Mutational series of a minibinder against a HicB family antitoxin

The target was a type II toxin-antitoxin system HicB family antitoxin from Caulobacteraceae.

Target sequence: MTAFTYPARIVEEAPGEFLVTFRDIPEAITGGATFEESYQLAADALDVAVEGLLLDTRVVPSPSSAEAGEVLVPLSPAVAARLVLVSTMDRQHVSGRALAERLGKDEKNVRRILQGKATVDAALEALRELGVRPALVVDAADVAA

Starting binder sequence: MREIVARLDEPLSDDLAELFSAIKRAMNRVADERARRGELRRLKRFRVRLIDPSGRVLVGEVVRVRQDPRTGEWTYSFRFGDRYRIFFYVPIER

The two are predicted to dock like this:
């Protein structure tokens, strides 16, 4: 289960000129001067591309398994939460108005959540109201700290 | 400022690597020109009109501005029509 990590290809197209592409998210394009910089930019590009698809009410493709030469890039927790929230609302046929009523909030509050202008906690609260039980999973390297 | 004109040094390409590289060069030239003219304010909202040598036009819109917390540098994400969200940074001084 890696629904929130997308394979990226990071290729040096010329000395010091890297190109980052995502097979699953062709809209996401970036690149830096080094592999390490390009990996950091890849995470930002993925977030921006997925946010754009969500705002345009377009389907966000599920991540593929990485192929040889690809690296896995995670969506940020905030963008991932919004992705799951939008997907859950669509699957359950819950409108923003209906969600606002269930949360005891006004419709503007819910629109801010869906637009990424609210906290991650607000998105997780909305998910719990829809019967989803989100949990935080931390990479072992970060936990060691 | 609401719109910046940036001239591409090669034709608009269907090849993503060529397109990305050409856009990056054009935006770097714009940033350099603005710095030379003393126009060092950070741009928060603007459109970019990209014009290739044959006069073809691609319009981009800033959809996200972020400051890199490690370096303090500003980065911009552009939407060029419905097809591309190209992430790169423009080195613009305060």
């Amino acid at each position: 289960m890696t629904a929130f990590t997308y394979p990226a290809r990071i290729v040096e197209e010329a000395p010091g000129e890297f190109l980052v592409t995502f097979r699953d998210i062709p809209e996401a394009i970036t690149g830096g001067a080094t592999f390490e910089e390009s990996y950091q930019l890849a995470a930002d590009a993925l977030d921006v591309a997925v946010e754009g698809l969500l705002l345009d009410t377009r389907v966000v493709p599920s991540p593929s398994s990485a192929e040889a030469g690809e690296v896995l890039v995670p969506l940020s927790p905030a963008v991932a939460a919004r992705l799951v929230l939008v997907s859950t609302m669509d699957r359950q046929h819950v409108s923003g108005r209906a969600l606002a009523e269930r949360l005891g909030k006004d419709e503007k509050n819910v629109r801010r959540i869906l637009q990424g202008k609210a906290t991650v906690d607000a998105a997780l609260e909305a998910l719990r109201e829809l019967g989803v039980r989100p949990a935080l999973v931390v990479d072992a390297a970060d936990v060691a700290a | 400022m609401r719109e910046i004109v940036a001239r591409l040094d090669e034709p608009l390409s269907d090849d993503l690597a060529e397109l990305f590289s050409a856009i990056k060069r054009a935006m770097n030239r714009v940033a350099d020109e603005r710095a030379r003219r003393g126009e060092l304010r950070r741009l928060k909202r603007f459109r970019v009109r990209l014009i290739d040598p044959s006069g073809r036009v691609l319009v981009g819109e800033v959809v996200r501005v972020r400051q890199d917390p490690r370096t303090g540098e500003w980065t911009y994400s552009f939407r060029f029509g419905d097809r591309y969200r190209i992430f790169f940074y423009v080195p613009i001084e305060r």

All structures and binding outcomes described here were computed, and none was measured experimentally.

(1) The starting binder served as the first template. E39->L replaced a helix 2 glutamate that had no persistent contact with the target. The mutation was predicted to be strongly deleterious. The candidate could not be placed reliably on the target, so contacts offered no explanation.

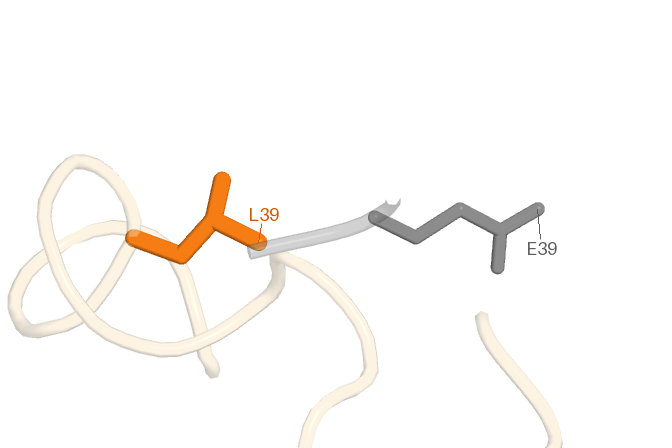
E39->L overlaid on the template pose, with the old side chain in gray and the new in orange; target residues, blue in other close-ups, are too distant to appear. Only one of the repeated predictions is pictured each time, with dashes for its possible hydrogen bonds; the text counts only contacts that most of the models share.

(2) R85->K altered a strand 5 arginine that formed a backbone hydrogen bond with target E27, lay against G52 and made a salt bridge with D56. It was predicted to be neutral. Lysine only grazed target E27 and I29, suggesting that the arginine's interactions brought little net benefit.

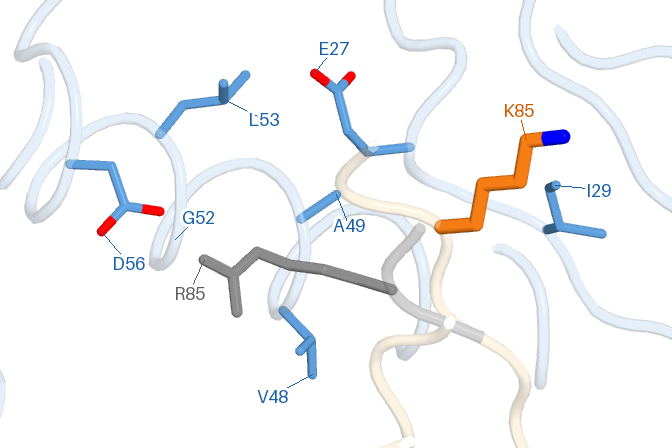
R85->K with target E27, I29, G52 and D56 among the residues shown.

(3) In helix 1, A17->P changed an alanine resting against target E13. The calculation showed no preference. Proline kept that contact and added target L19, but the small gain in nonpolar contact may have been offset by its poor fit to a helix.

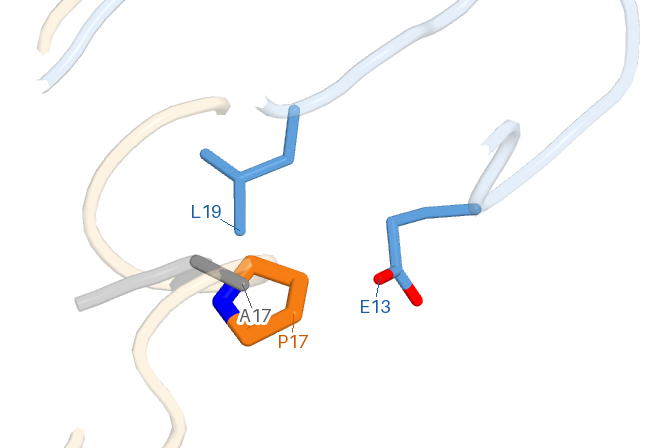
A17->P beside target E13 and L19.

(4) R66->Q removed a strand 3 arginine that contacted target D44 and formed a salt bridge with it. Predicted binding was essentially unchanged. Glutamine made no lasting target contact, so the ion pair appeared dispensable, as solvent-exposed pairs often are.

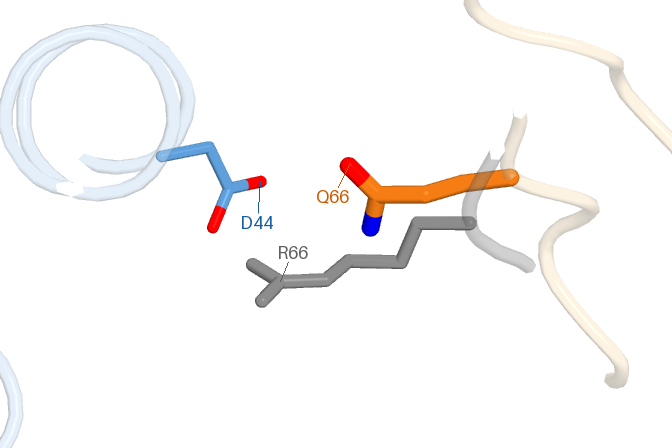
R66->Q near target D44.

(5) I86->H replaced a strand 5 isoleucine in marginal contact with target I29. The mutation was predicted to be beneficial, and this candidate became the template. Histidine only brushed target E27 and I29, while binder R85 lost its salt bridge with target D56. A polar ring may have suited the vicinity of E27, but the contacts did not clearly explain the gain.

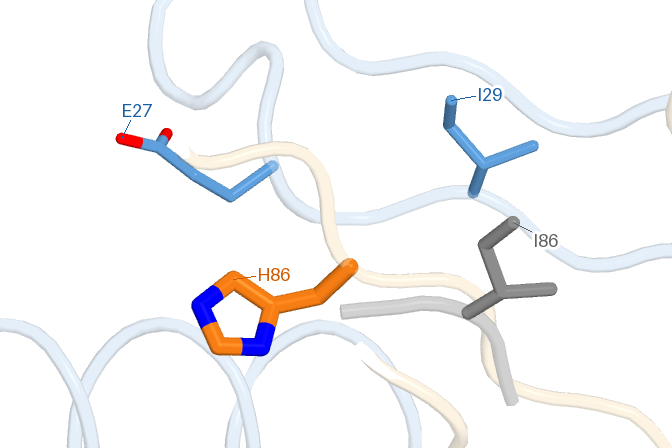
I86->H with target E27 and I29.

(6) S21->R lengthened a helix 1 residue that scarcely reached target E17. The effect was predicted to be neutral. Arginine lay against E17 and formed a salt bridge, whose value was perhaps cancelled by the cost of desolvating and ordering a flexible, charged side chain.

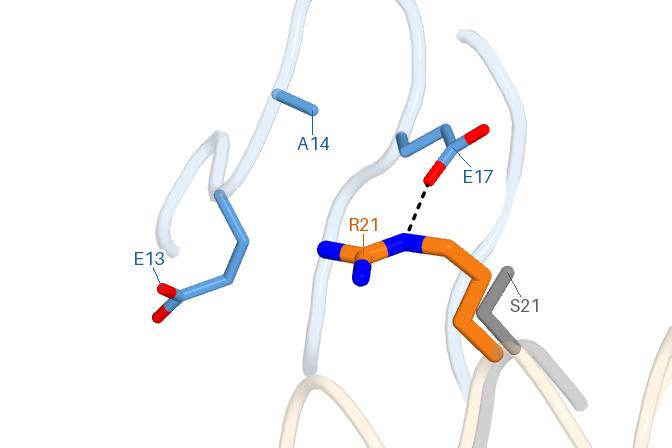
S21->R with target E13, A14 and E17.

(7) H86->E put an acid in place of the histidine bordering target E27 and I29. The calculation disfavored it. Glutamate packed against I29, and contacts appeared between binder F87 and target V48 and between binder Y89 and target T30 and L41. Repulsion from the acidic target surface, including E27, plausibly outweighed these additions.

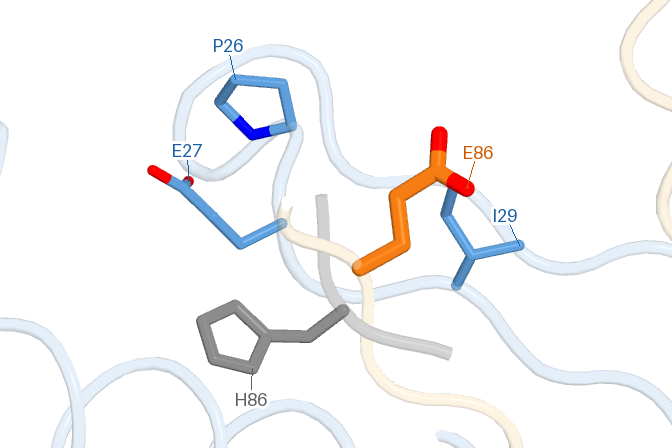
H86->E with target P26, E27 and I29.

(8) A17->R introduced a long basic side chain where alanine met target E13. It was predicted to diminish binding. The loss came despite an arginine salt bridge with E13, contact with target L19 and new packing of binder F87 on target A49. Given the tolerance of proline, this site may have preferred compact residues.

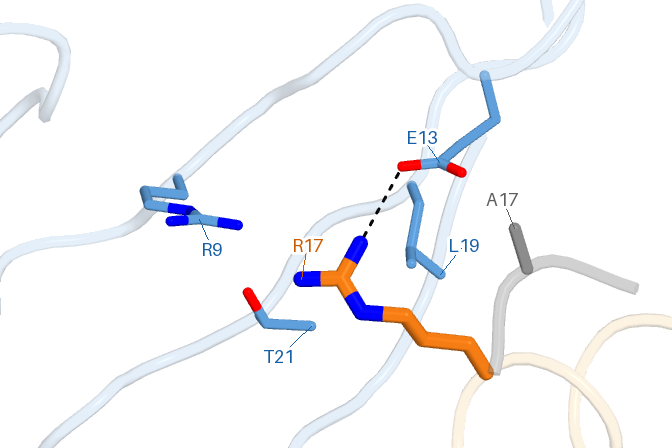
A17->R with target R9, E13, L19 and T21.

(9) S21->F placed an aromatic ring at the serine that lightly touched target E17. The mutation was predicted to boost binding and was carried forward. Phenylalanine packed against target E17, F18, L19 and G31, probably burying surface that serine could not reach. Binder A17 and Y89 also gained contacts with target L19 and D44, respectively, and binder R25 formed a salt bridge with target E17.

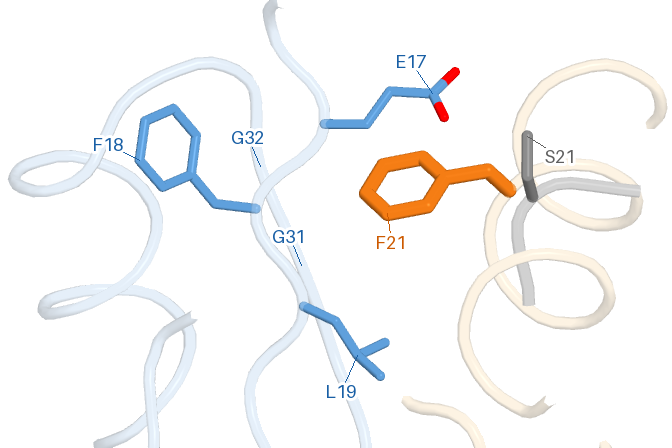
S21->F with target E17, F18, L19, G31 and G32.

(10) F21->K exchanged the ring covering target E17, F18, L19 and G31 for a flexible cation. This was predicted to be deleterious. Lysine merely grazed target E13, binder A17 lost target E13 and L19, and binder R25 lost its salt bridge. The ring may therefore have helped seat neighboring parts of helix 1.

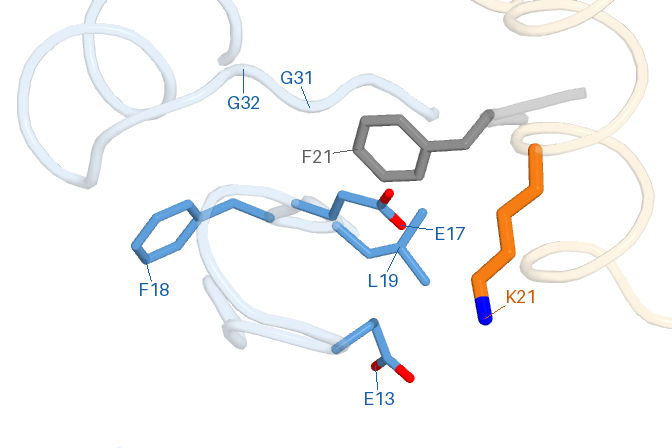
F21->K with target E13, E17, F18, L19, G31 and G32.

(11) F21->L substituted an aliphatic side chain for the same ring on the target's E17, F18, L19 and G31 patch. The candidate was strongly disfavored by the calculation. Leucine retained only E17, although binder K24 gained a hydrogen bond to the target G31 backbone. Hydrophobicity alone seemed insufficient without the reach and flat face of phenylalanine.

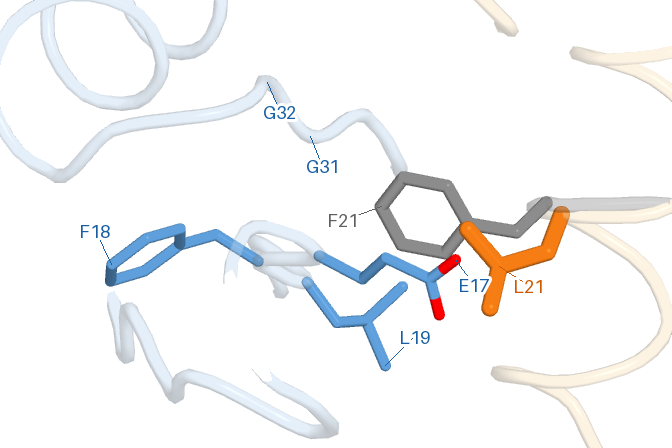
F21->L with target E17, F18, L19, G31 and G32.

(12) F21->N put a small amide where phenylalanine spanned that patch. Binding was predicted to diminish. Asparagine made only glancing contact with target E17, and binder A17 parted from target L19, again consistent with a need for broad packing at position 21.

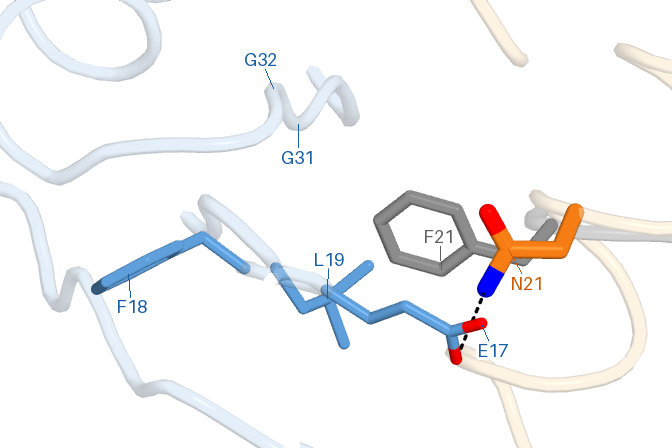
F21->N beside target E17, F18, L19, G31 and G32.

(13) F87->M changed a strand 5 residue that, in the current template, rested on target E27 and paired with its backbone. The mutation was predicted to be neutral. Methionine formed a backbone hydrogen bond with target I29 instead, suggesting that main-chain pairing mattered more here than the aromatic ring.

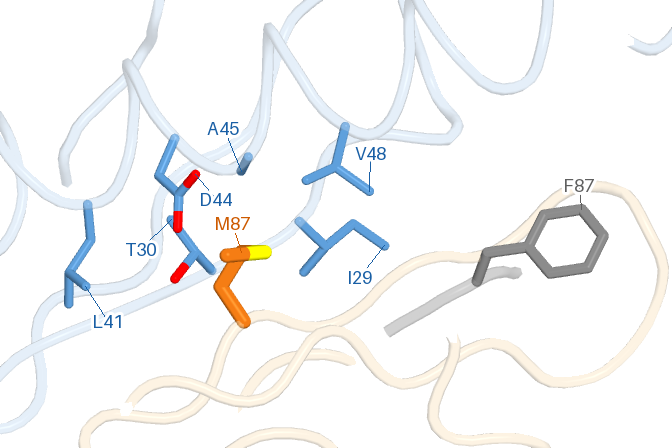
F87->M, with the earlier binder overlaid on the new pose, near target I29, T30, L41, D44, A45 and V48.

(14) R85->M replaced an arginine that by now only skimmed target E27. It was predicted to boost binding greatly, and the candidate became the template. Methionine packed against target I29 and the pose shifted. Binder D82 gained a salt bridge with target R58, binder R83 met I29, and binder Y84 paired with the E27 backbone. Meanwhile, binder H86 and F88 lost packing on I29, and binder F87 lost its backbone bond to E27. Since lysine had been neutral in an earlier template, an uncharged side chain on I29 may have encouraged a better alignment of strand 5.

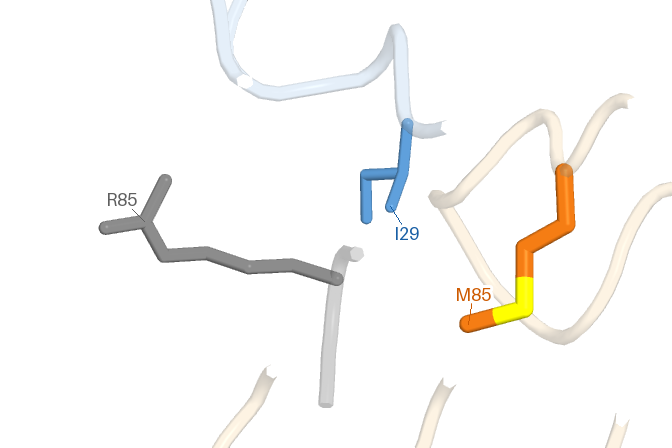
R85->M beside target I29, with the earlier binder overlaid on the new pose.

(15) F88->N removed a strand 5 ring lying against target E37 and L41. The calculation rated it level with the template. Asparagine kept the L41 contact, and binder K24 gained a hydrogen bond to the target G31 backbone, which may have compensated for the reduced packing.

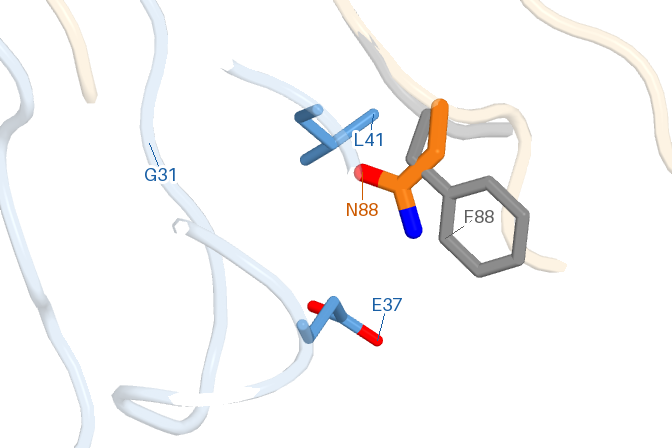
F88->N with target G31, E37 and L41.

(16) V63->L enlarged a strand 3 residue at the fringe of target V48. It was predicted to be deleterious. Leucine still hardly touched V48, while binder R64 and Y84 lost their packing on it and binder D82 lost its salt bridge with target R58. The larger, differently branched side chain probably disturbed its neighbors.

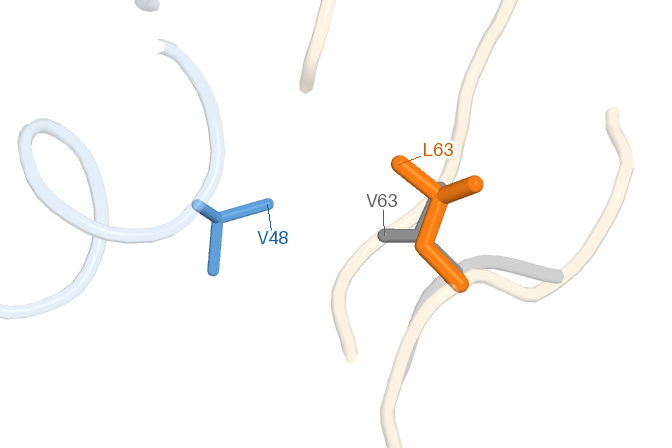
V63->L near target V48.

(17) In strand 4, R79->Y replaced the arginine that formed a salt bridge with target D56. The mutation was predicted to diminish binding sharply. Tyrosine found no stable target partner, implying that this ion pair, unlike the earlier one at binder R66, was an important anchor.

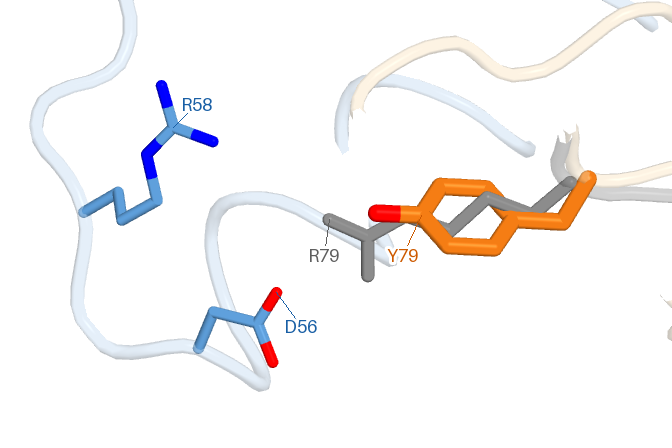
R79->Y with target D56 and R58.

(18) Y84->G deleted a strand 5 side chain packed against target E27, V48, A49 and G52, at a position whose backbone paired with E27 and I29. The calculation strongly disfavored it. Glycine preserved the pairing but not the packing, and binder S77, D82 and H86 lost their interactions with target V48, R58 and L41, respectively. The ring likely braced the binder against the target helix, and glycine may also have loosened the strand.

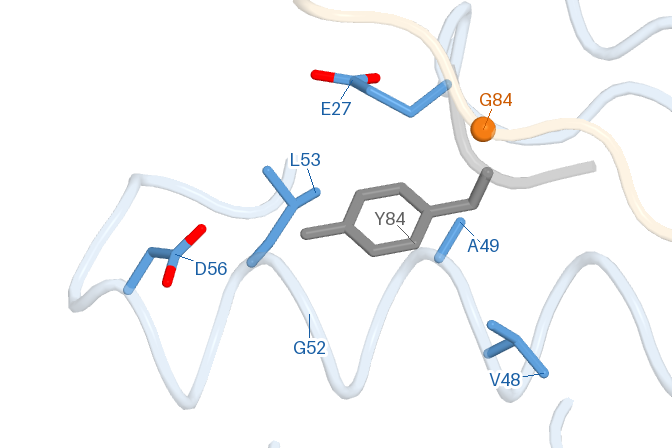
Y84->G with target E27, V48, A49, G52, L53 and D56.

(19) V63->E introduced a charge at the valine that grazed target V48. It was predicted to be highly deleterious. Glutamate held no steady contact, and binder Y84 and H86 lost packing on target V48 and L41, respectively. Together with the leucine result, this suggested that a compact, β-branched residue supported the interface indirectly.

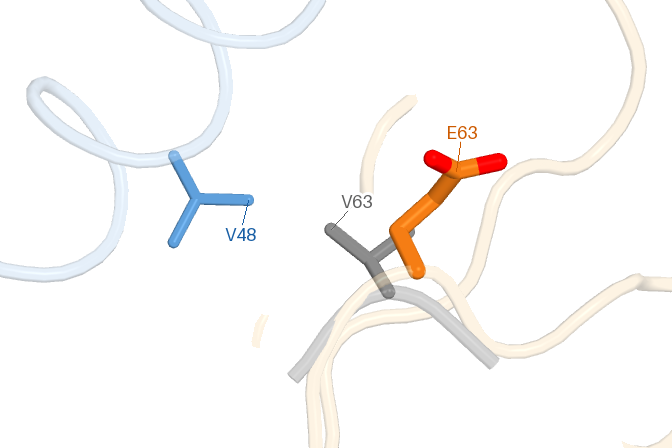
V63->E near target V48.

The best design overall was candidate 14, carrying S21->F/R85->M/I86->H. It was predicted to bind far better than the starting binder, and its interface was modelled with confidence.

Final binder sequence: MREIVARLDEPLSDDLAELFFAIKRAMNRVADERARRGELRRLKRFRVRLIDPSGRVLVGEVVRVRQDPRTGEWTYSFRFGDRYMHFFYVPIER

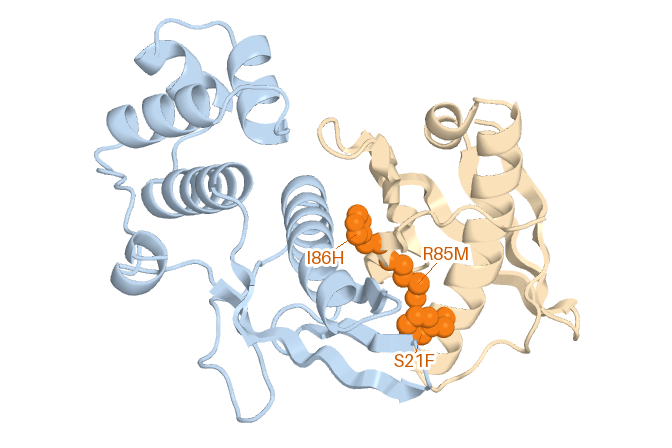
The final complex, with the target in pale blue, the binder in pale orange and the side chains of S21->F/R85->M/I86->H as orange spheres.

Against this target, the predictions favored a binder strand paired with the backbone of target E27 and I29 through positions 84 and 86. Along it, they favored aromatic Y84 against target V48, A49 and G52, nonpolar M85 on I29, and H86, which finally lay against L41, D44 and A45. In helix 1, hydrophobic L16 and F20 covered target L19 and I29, and the preferred neighbors were a compact residue at 17 and phenylalanine at 21. Basic R79 opposite target D56 appeared important, whereas binder positions 87 and 88 each tolerated a nonaromatic replacement. The calculations argued against removing the rings at binder 21 or 84, placing arginine at 17 or glutamate at 86, and the tested replacements of V63 and E39, despite their minimal target contact. An added salt bridge did not by itself improve predicted binding.